# Substitutions in a nanobody against an arsR-type protein

The target was the HTH arsR-type domain-containing protein from Haloferax sulfurifontis.

Target sequence: MPEHTHGEAIDEVSGTRWEDLLGDGSKPAILLGMLARRHEDLNKTDIAKAADVTRMTVDRNLGDLLDLGVIKPTRKAGNAQMYQFDADSHVGAALLELDRALMLTAVDDEQRE

Starting nanobody, numbered sequentially along the chain: QVQLVESGGGSVQAGGSLRLSCAASGYTYDLKAMAWFRQAPGKGDERVAVILIGDGATNYADSVKGRFTISQDNAKNTVYLQMNSLKPEDTALYYCASVTYRNYRKISFNWGQGTQVTVSS

In silico complex, binder last:
């Protein structure tokens, strides 16, 4: 059981429920990273940071996610194409519901004692 | 790192109301959810309410549905628990938790110290 000192927050690090469900893969990591920042658009470097993957990994995987419609191009910022998680797409909406369910599961499973 | 400070606890007669607050400070830009838990004497922890910071979606334990409401302020760094129609069985230490993603592989829970709620019959 986790312990805490009186009057202070206790930091506890555990794996995400996304990883528990889908395993260690690049596309789920990209999706979670972009979903977490879904209210802004991102260039590929931003996506790589949000997902904690290399820029090369983003390059290899982004096309499939665009084809699926779960992410969308938004605008150009100079020469850079910007992208955003598409919460209005069929897959995007379902992933938001999945993320909600996984977060509720994580909170329900966590106990102070 | 996120620090949490609860307030608003106290003693109230059955049927009364209280409003708890949980203020998050420190590094909050990765905050994904905040929740209220409670621990009654001799019982395990119960998740009372949770709010997802991004879209404001909420979920409640069956024991408090219709009586308790979780909400957040516009800056999304303080959450509230409005507790109405309080019963003696609501007596517990109430504490909040925050949830942040570090990345796809890491999630962090932070806990407050708690605030006591006592409901007398």
């Amino acid at each position: 059981m986790p312990e805490h000192t009186h009057g202070e927050a206790i930091d506890e690090v555990s794996g995400t429920r996304w990883e528990d469900l889908l395993g260690d893969g690049s596309k789920p990591a990209i999706l979670l990273g972009m979903l977490a920042r879904r209210h802004e658009d991102l260039n590929k470097t931003d996506i790589a940071k949000a997902a904690d993957v290399t820029r090369m990994t983003v390059d290899r995987n982004l096309g499939d996610l665009l084809d699926l419609g779960v992410i969308k191009p938004t605008r150009k910022a100079g020469n850079a194409q910007m992208y955003q998680f598409d919460a209005d797409s069929h897959v995007g909406a379902a992933l938001l519901e999945l993320d909600r369910a996984l977060m509720l599961t994580a909170v329900d499973d966590e106990q102070r004692e | 790192q996120v620090q949490l400070v609860e307030s608003g606890g106290g003693s109230v007669q059955a049927g009364g109301s209280l409003r708890l607050s949980c203020a998050a400070s420190g590094y909050t830009y990765d905050l994904k959810a905040m929740a209220w838990f409670r621990q009654a004497p001799g019982k395990g922890d119960e998740r009372v309410a949770v709010i997802l910071i991004g879209d404001g979606a909420t979920n409640y334990a069956d024991s408090v549905k219709g009586r308790f409401t979780i909400s957040q302020d516009n800056a999304k760094n303080t959450v509230y628990l409005q507790m109405n129609s309080l019963k003696p069985e609501d007596t517990a230490l109430y504490y909040c938790a925050s949830v942040t993603y570090r990345n796809y592989r890491k999630i962090s829970f932070n806990w407050g110290q708690g605030t006591q709620v006592t409901v007398s019959s």

All structures and binding changes described here were computed, and none was measured.

## Trial 1: V99F

V99F was predicted to enhance affinity over the starting design, and became the reference. In CDR3, valine had reached only target M103, whereas phenylalanine also met V107 and E110 along the same helical face. The larger ring probably helped by covering more of that surface. Nanobody R105 also gained a salt bridge to target E19.

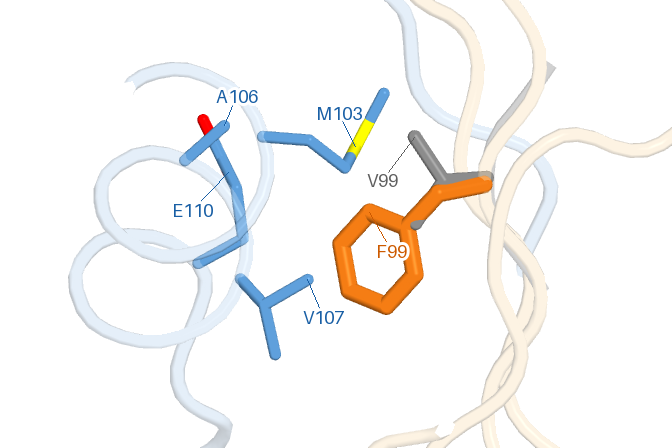
V99F beside target M103, V107 and E110, with the old side chain gray, the new one orange and target residues blue. In every panel, a dashed line is a polar contact in that particular model; some don't hold up in repeat predictions, and the text doesn't count them.

## Trial 2: Y104I and R105L

With Y104I and R105L, predicted affinity fell far below that of the reference, which was kept. The CDR3 tyrosine had rested against target W18, P28, A29 and L32 and hydrogen-bonded to the backbone of W18 and G23. The arginine had paired with target E19 and D24. Aliphatic side chains cannot make those polar bonds, but the variant could not be placed reliably, so its contacts were unknown.

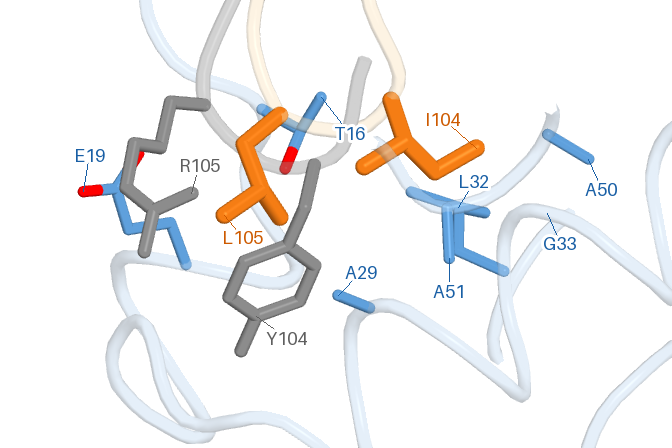
Y104I and R105L near target T16, E19, A29 and L32.

## Trial 3: K32R

K32R strengthened predicted binding and was carried forward. This CDR1 position kept its contact with target M103 and gained a salt bridge to D99. The new ion pair apparently outweighed any repulsion from target R38, already close to the lysine, and R100, now close as well.

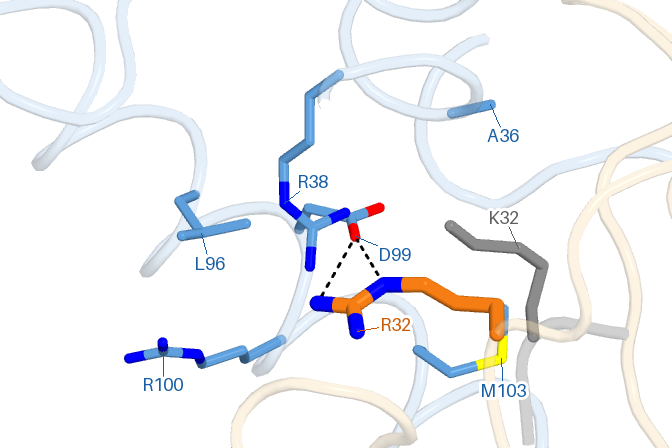
K32R among target R38, D99, R100 and M103.

## Trial 4: R102N and N110S

After R102N and N110S, the modelled interface was much less stable, and the reference stood. Nanobody position 102 lost its salt bridge to target D11, while position 110 traded contacts with target I10 and D11 for A9. A looser hold on this strand was a plausible cause, though neither substitution was tested alone.

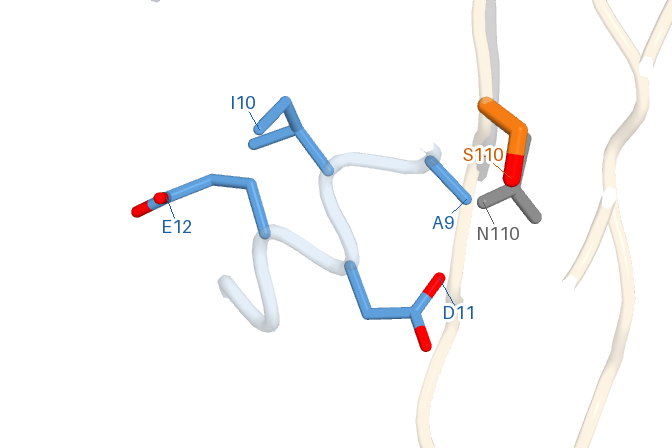
N110S beside target A9, I10, D11 and E12.

## Trial 5: D30S and L31I

The calculations indicated that D30S with L31I favored complex formation, and both entered the reference. In CDR1, the aspartate had only grazed target A36 and R37. The serine made no lasting contact, nor did either residue at position 31. The contacts did not explain the gain.

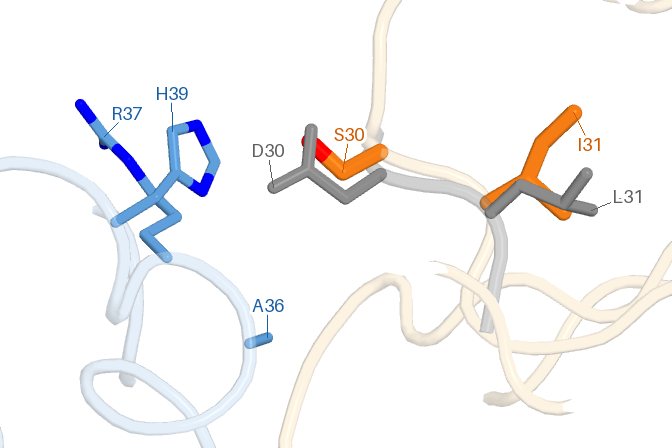
D30S and L31I near target A36, R37 and H39.

## Trial 6: Y104W and F109G

Compared with the reference, Y104W with F109G was predicted to reduce affinity sharply, and was discarded. Tryptophan stayed against target W18, A29 and L32 but lacked the tyrosine's hydrogen bonds to the W18 and G23 backbone. Glycine lost the packing against target E12 and E110, along with a main-chain hydrogen bond to E12. Either substitution could have been responsible.

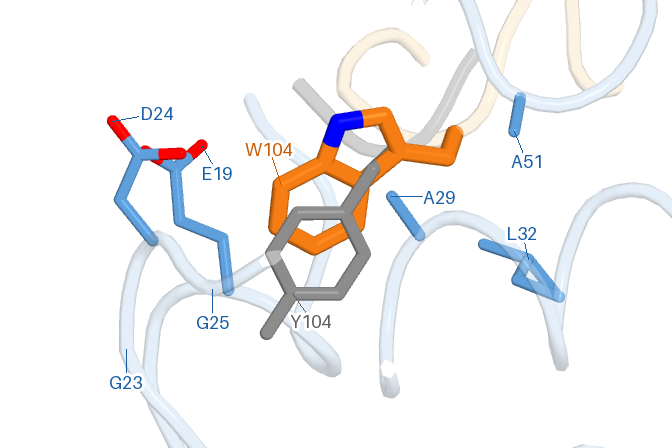
Y104W among target E19, G23, D24, A29 and L32.

## Trial 7: D55N

D55N came out as strongly affinity-reducing in the predictions and was not kept. The CDR2 aspartate had formed salt bridges with target R38 and R100, whereas asparagine found no stable partner. Because the two side chains are nearly the same size, the result pointed to the negative charge.

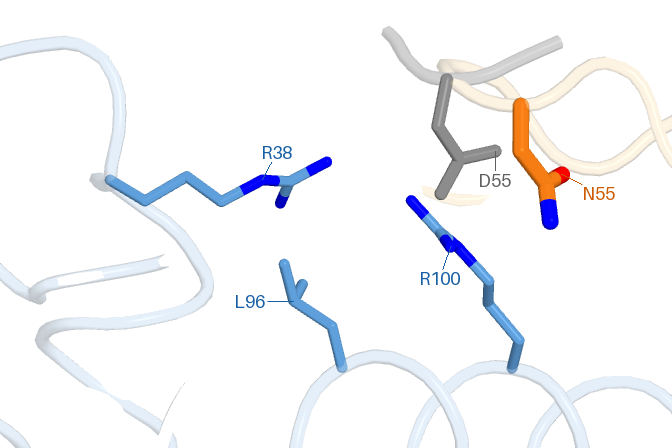
D55N near target R38, L96 and R100.

## Trial 8: T100S and F109L

With T100S and F109L, predicted affinity improved over the reference, and both were retained. Nanobody position 100 had no persistent target contact before or after. Leucine preserved the phenylalanine's contacts with target E12 and E110 and its main-chain bond to E12, so these did not require a ring. Nanobody I107 shifted from target M103 to T16, but nothing clearly accounted for the improvement.

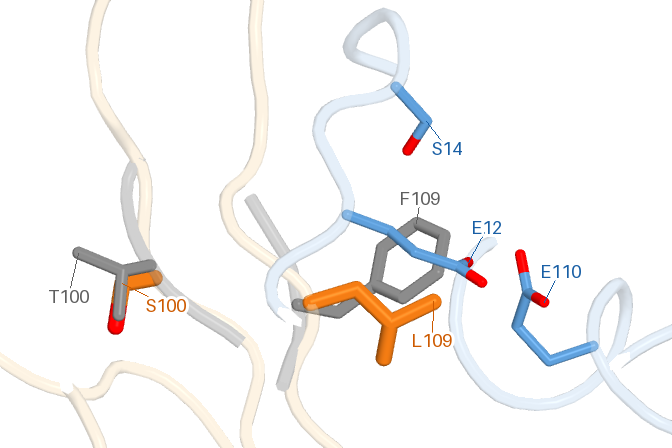
F109L and T100S with target E12, S14 and E110.

## Trial 9: R105K

R105K left predicted binding about as it was, so the reference kept arginine. Lysine reproduced both salt bridges, to target E19 and D24, suggesting that this acidic patch accepted either long, positive side chain.

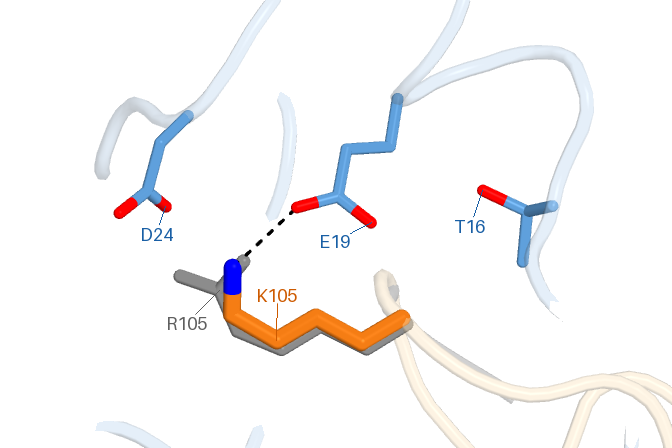
R105K beside target T16, E19 and D24.

## Trial 10: F99V and N103V

The interface after F99V and N103V was predicted to be far less stable, and neither was adopted. The reversion removed the ring lying across target M103, V107 and E110, while N103V replaced a polar residue that had touched target D52. No dependable bound structure emerged. Trial 1 suggested a cost for losing the ring, but the share due to N103V remained unknown.

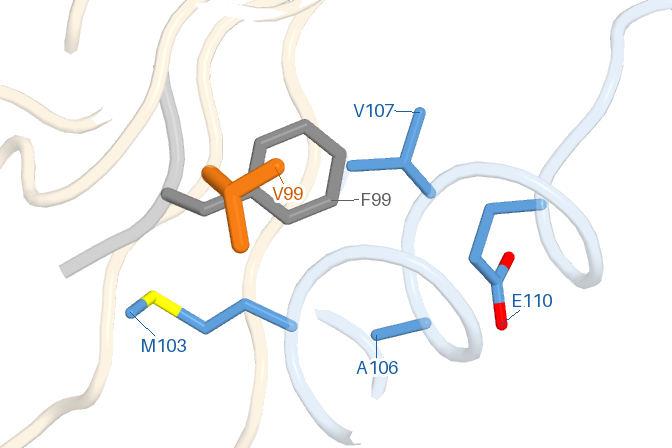
F99V beside target M103, A106, V107 and E110.

## Trial 11: N59D

N59D was calculated to be roughly neutral toward complex formation, leaving the reference unchanged. Both side chains at this CDR2 position touched target L104. Aspartate also brought a negative charge near target D108, with no evident net penalty.

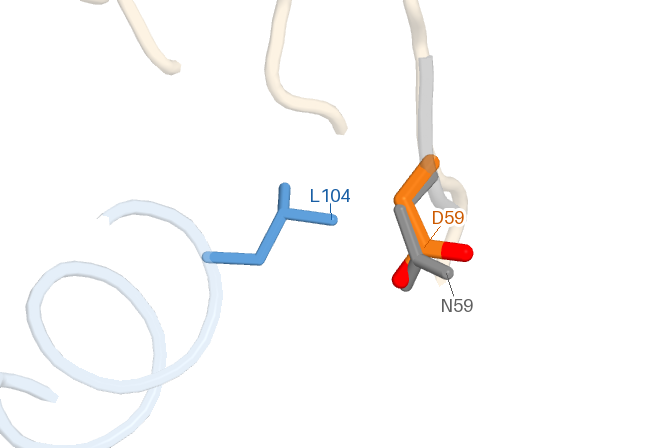
N59D next to target L104.

## Trial 12: D55S and K106R

Relative to the reference, D55S with K106R was predicted to lower affinity greatly, and was dropped. Serine lost the aspartate's packing and salt bridge with target R100, while arginine touched target V13 as lysine had. Given trial 7, the missing carboxylate was the likelier cause, although K106R was not tested separately.

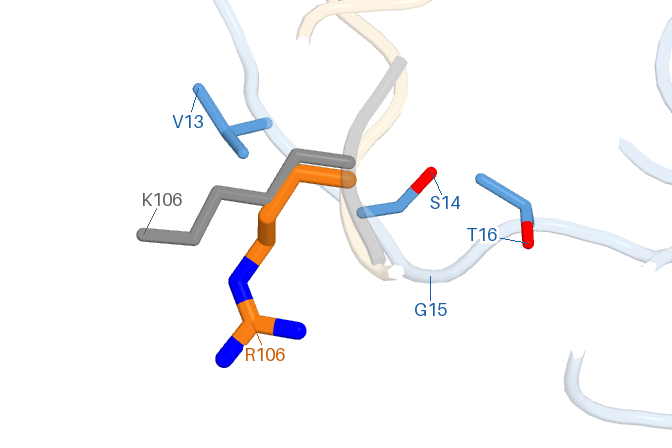
K106R alongside target V13, S14, G15 and T16.

## Trial 13: D55Y

The prediction for D55Y was a large loss of affinity, so aspartate stayed. Tyrosine lay against target L96, D99 and R100 and hydrogen-bonded to D99, but could not form the salt bridge to R100. Nanobody V50 also lost contact with target L104. The broader footprint apparently did not make up for the charge.

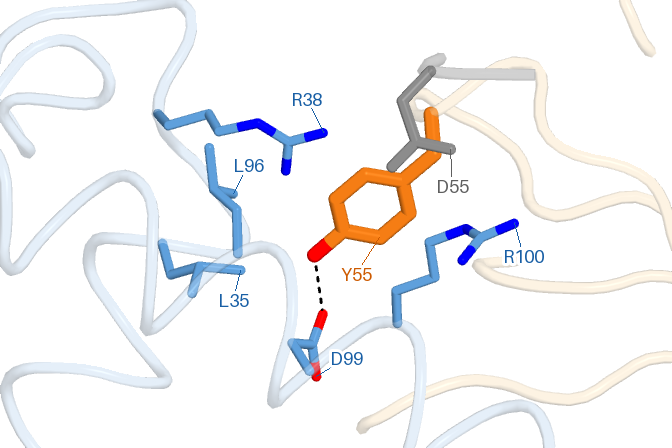
D55Y among target R38, L96, D99 and R100.

## Trial 14: S108Y

With S108Y, computed affinity dropped far below the reference, and serine was kept. In CDR3, serine had only brushed target D11 and E12, whereas tyrosine leaned on target V13. The bulky ring may have been awkward beside this strand, but the contacts gave no clear reason for so large a loss.

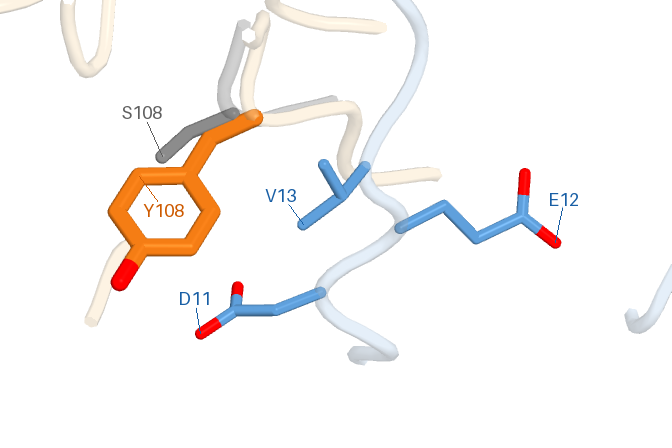
S108Y beside target D11, E12 and V13.

## Trial 15: V50F

V50F made little difference to predicted binding and was not taken forward. Phenylalanine added target M103 to the valine's contacts with L104 and V107. Meanwhile, target R100 lost its salt bridge to nanobody D55 and met nanobody A57 instead. The extra packing may have offset the lost ion pair.

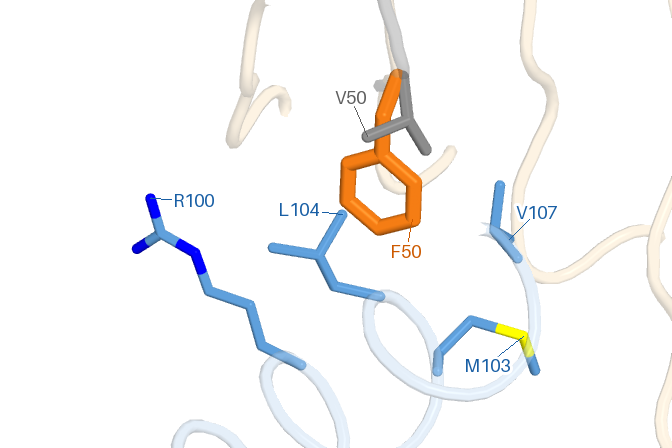
V50F facing target R100, M103, L104 and V107.

## Trial 16: A33E and R105Y

After A33E and R105Y, the modelled complex was much less stable, and the reference held. Alanine had sat against target M103, whereas glutamate only skimmed M103 and V107, a nonpolar surface ill suited to a carboxylate. Tyrosine still touched target E19 and D24 and hydrogen-bonded to D24, but both salt bridges were gone. Both changes could have contributed.

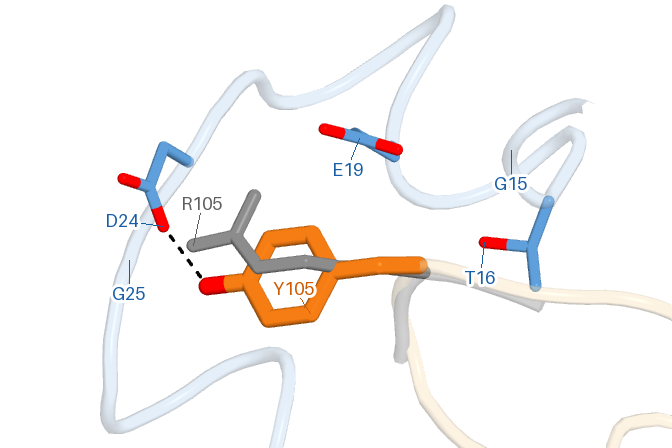
R105Y near target T16, E19 and D24.

## Trial 17: R32Y

The calculations indicated that R32Y strongly disfavored complex formation, so arginine remained. Tyrosine kept the contact with target M103 and removed the positive charge near target R38 and R100, but gave up the salt bridge to D99. Nanobody A33 also lost its contact with target M103. As in trial 3, the ion pair seemed worth the nearby repulsion.

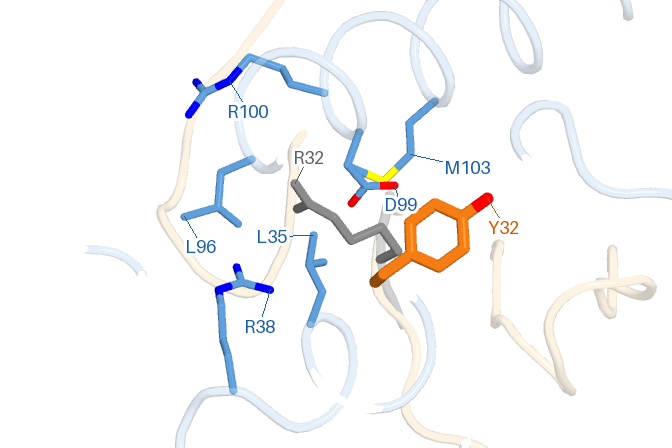
R32Y among target R38, D99, R100 and M103.

## Trial 18: I107P

Against the reference, I107P was predicted to reduce affinity severely, and was set aside. Isoleucine had touched target T16 and shared a main-chain hydrogen bond with target S14. Proline lacks an amide hydrogen and restricts the backbone, so it may have disrupted the pairing of CDR3 with this strand. There was no reliable model of the complex in which to check.

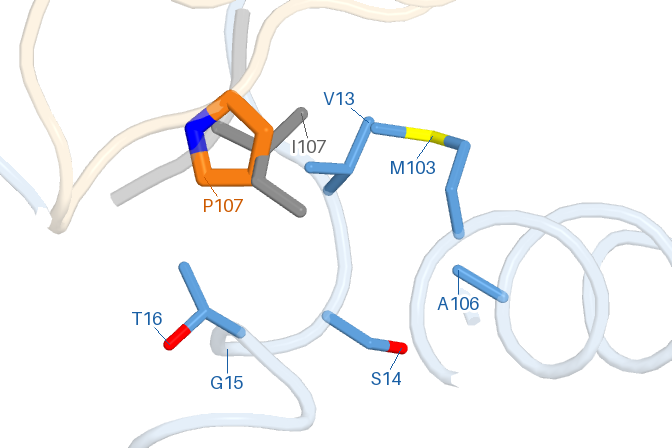
I107P alongside target V13, S14, G15 and T16.

## What this target wants from a binder

The best design was the reference established in trial 8, carrying D30S, L31I, K32R, V99F, T100S and F109L. Its predicted binding was far better than that of the starting nanobody.

Final sequence: QVQLVESGGGSVQAGGSLRLSCAASGYTYSIRAMAWFRQAPGKGDERVAVILIGDGATNYADSVKGRFTISQDNAKNTVYLQMNSLKPEDTALYYCASFSYRNYRKISLNWGQGTQVTVSS

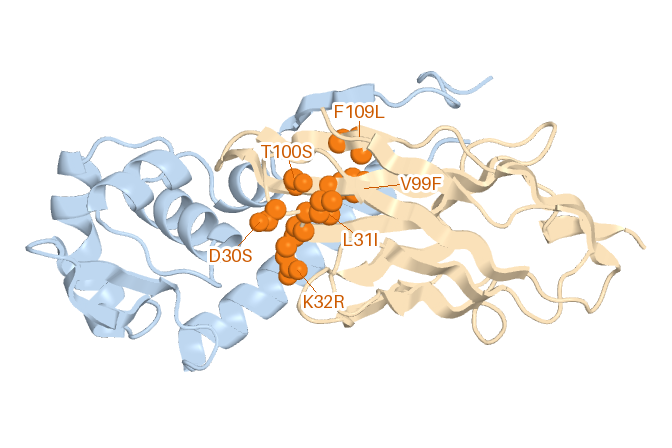
The final complex, with the target pale blue, the nanobody pale orange and side chains that differ from the start as orange spheres.

Along the target helix bearing M103, L104 and V107, the predictions favored nonpolar cover, with phenylalanine preferred over valine at nanobody position 99. They also favored complementary charges: arginine at 32 for target D99, aspartate at 55 for target R100, and arginine or lysine at 105 for target E19 and D24.

In CDR3, the favored designs kept tyrosine at 104, combining ring packing with hydrogen bonds to the target backbone. The final design also paired the main chain at 107 and 109 with target S14 and E12, and either leucine or phenylalanine served at 109.

The predictions argued against a neutral residue at nanobody position 55, tyrosine at 32 or 108, and proline at 107. Replacing Y104, removing the charge at 102 or 105, and introducing glutamate at 33 or glycine at 109 also looked unfavorable, though these were tested only in pairs. Extra contact alone did not ensure better predicted binding, particularly when it came at the expense of a salt bridge.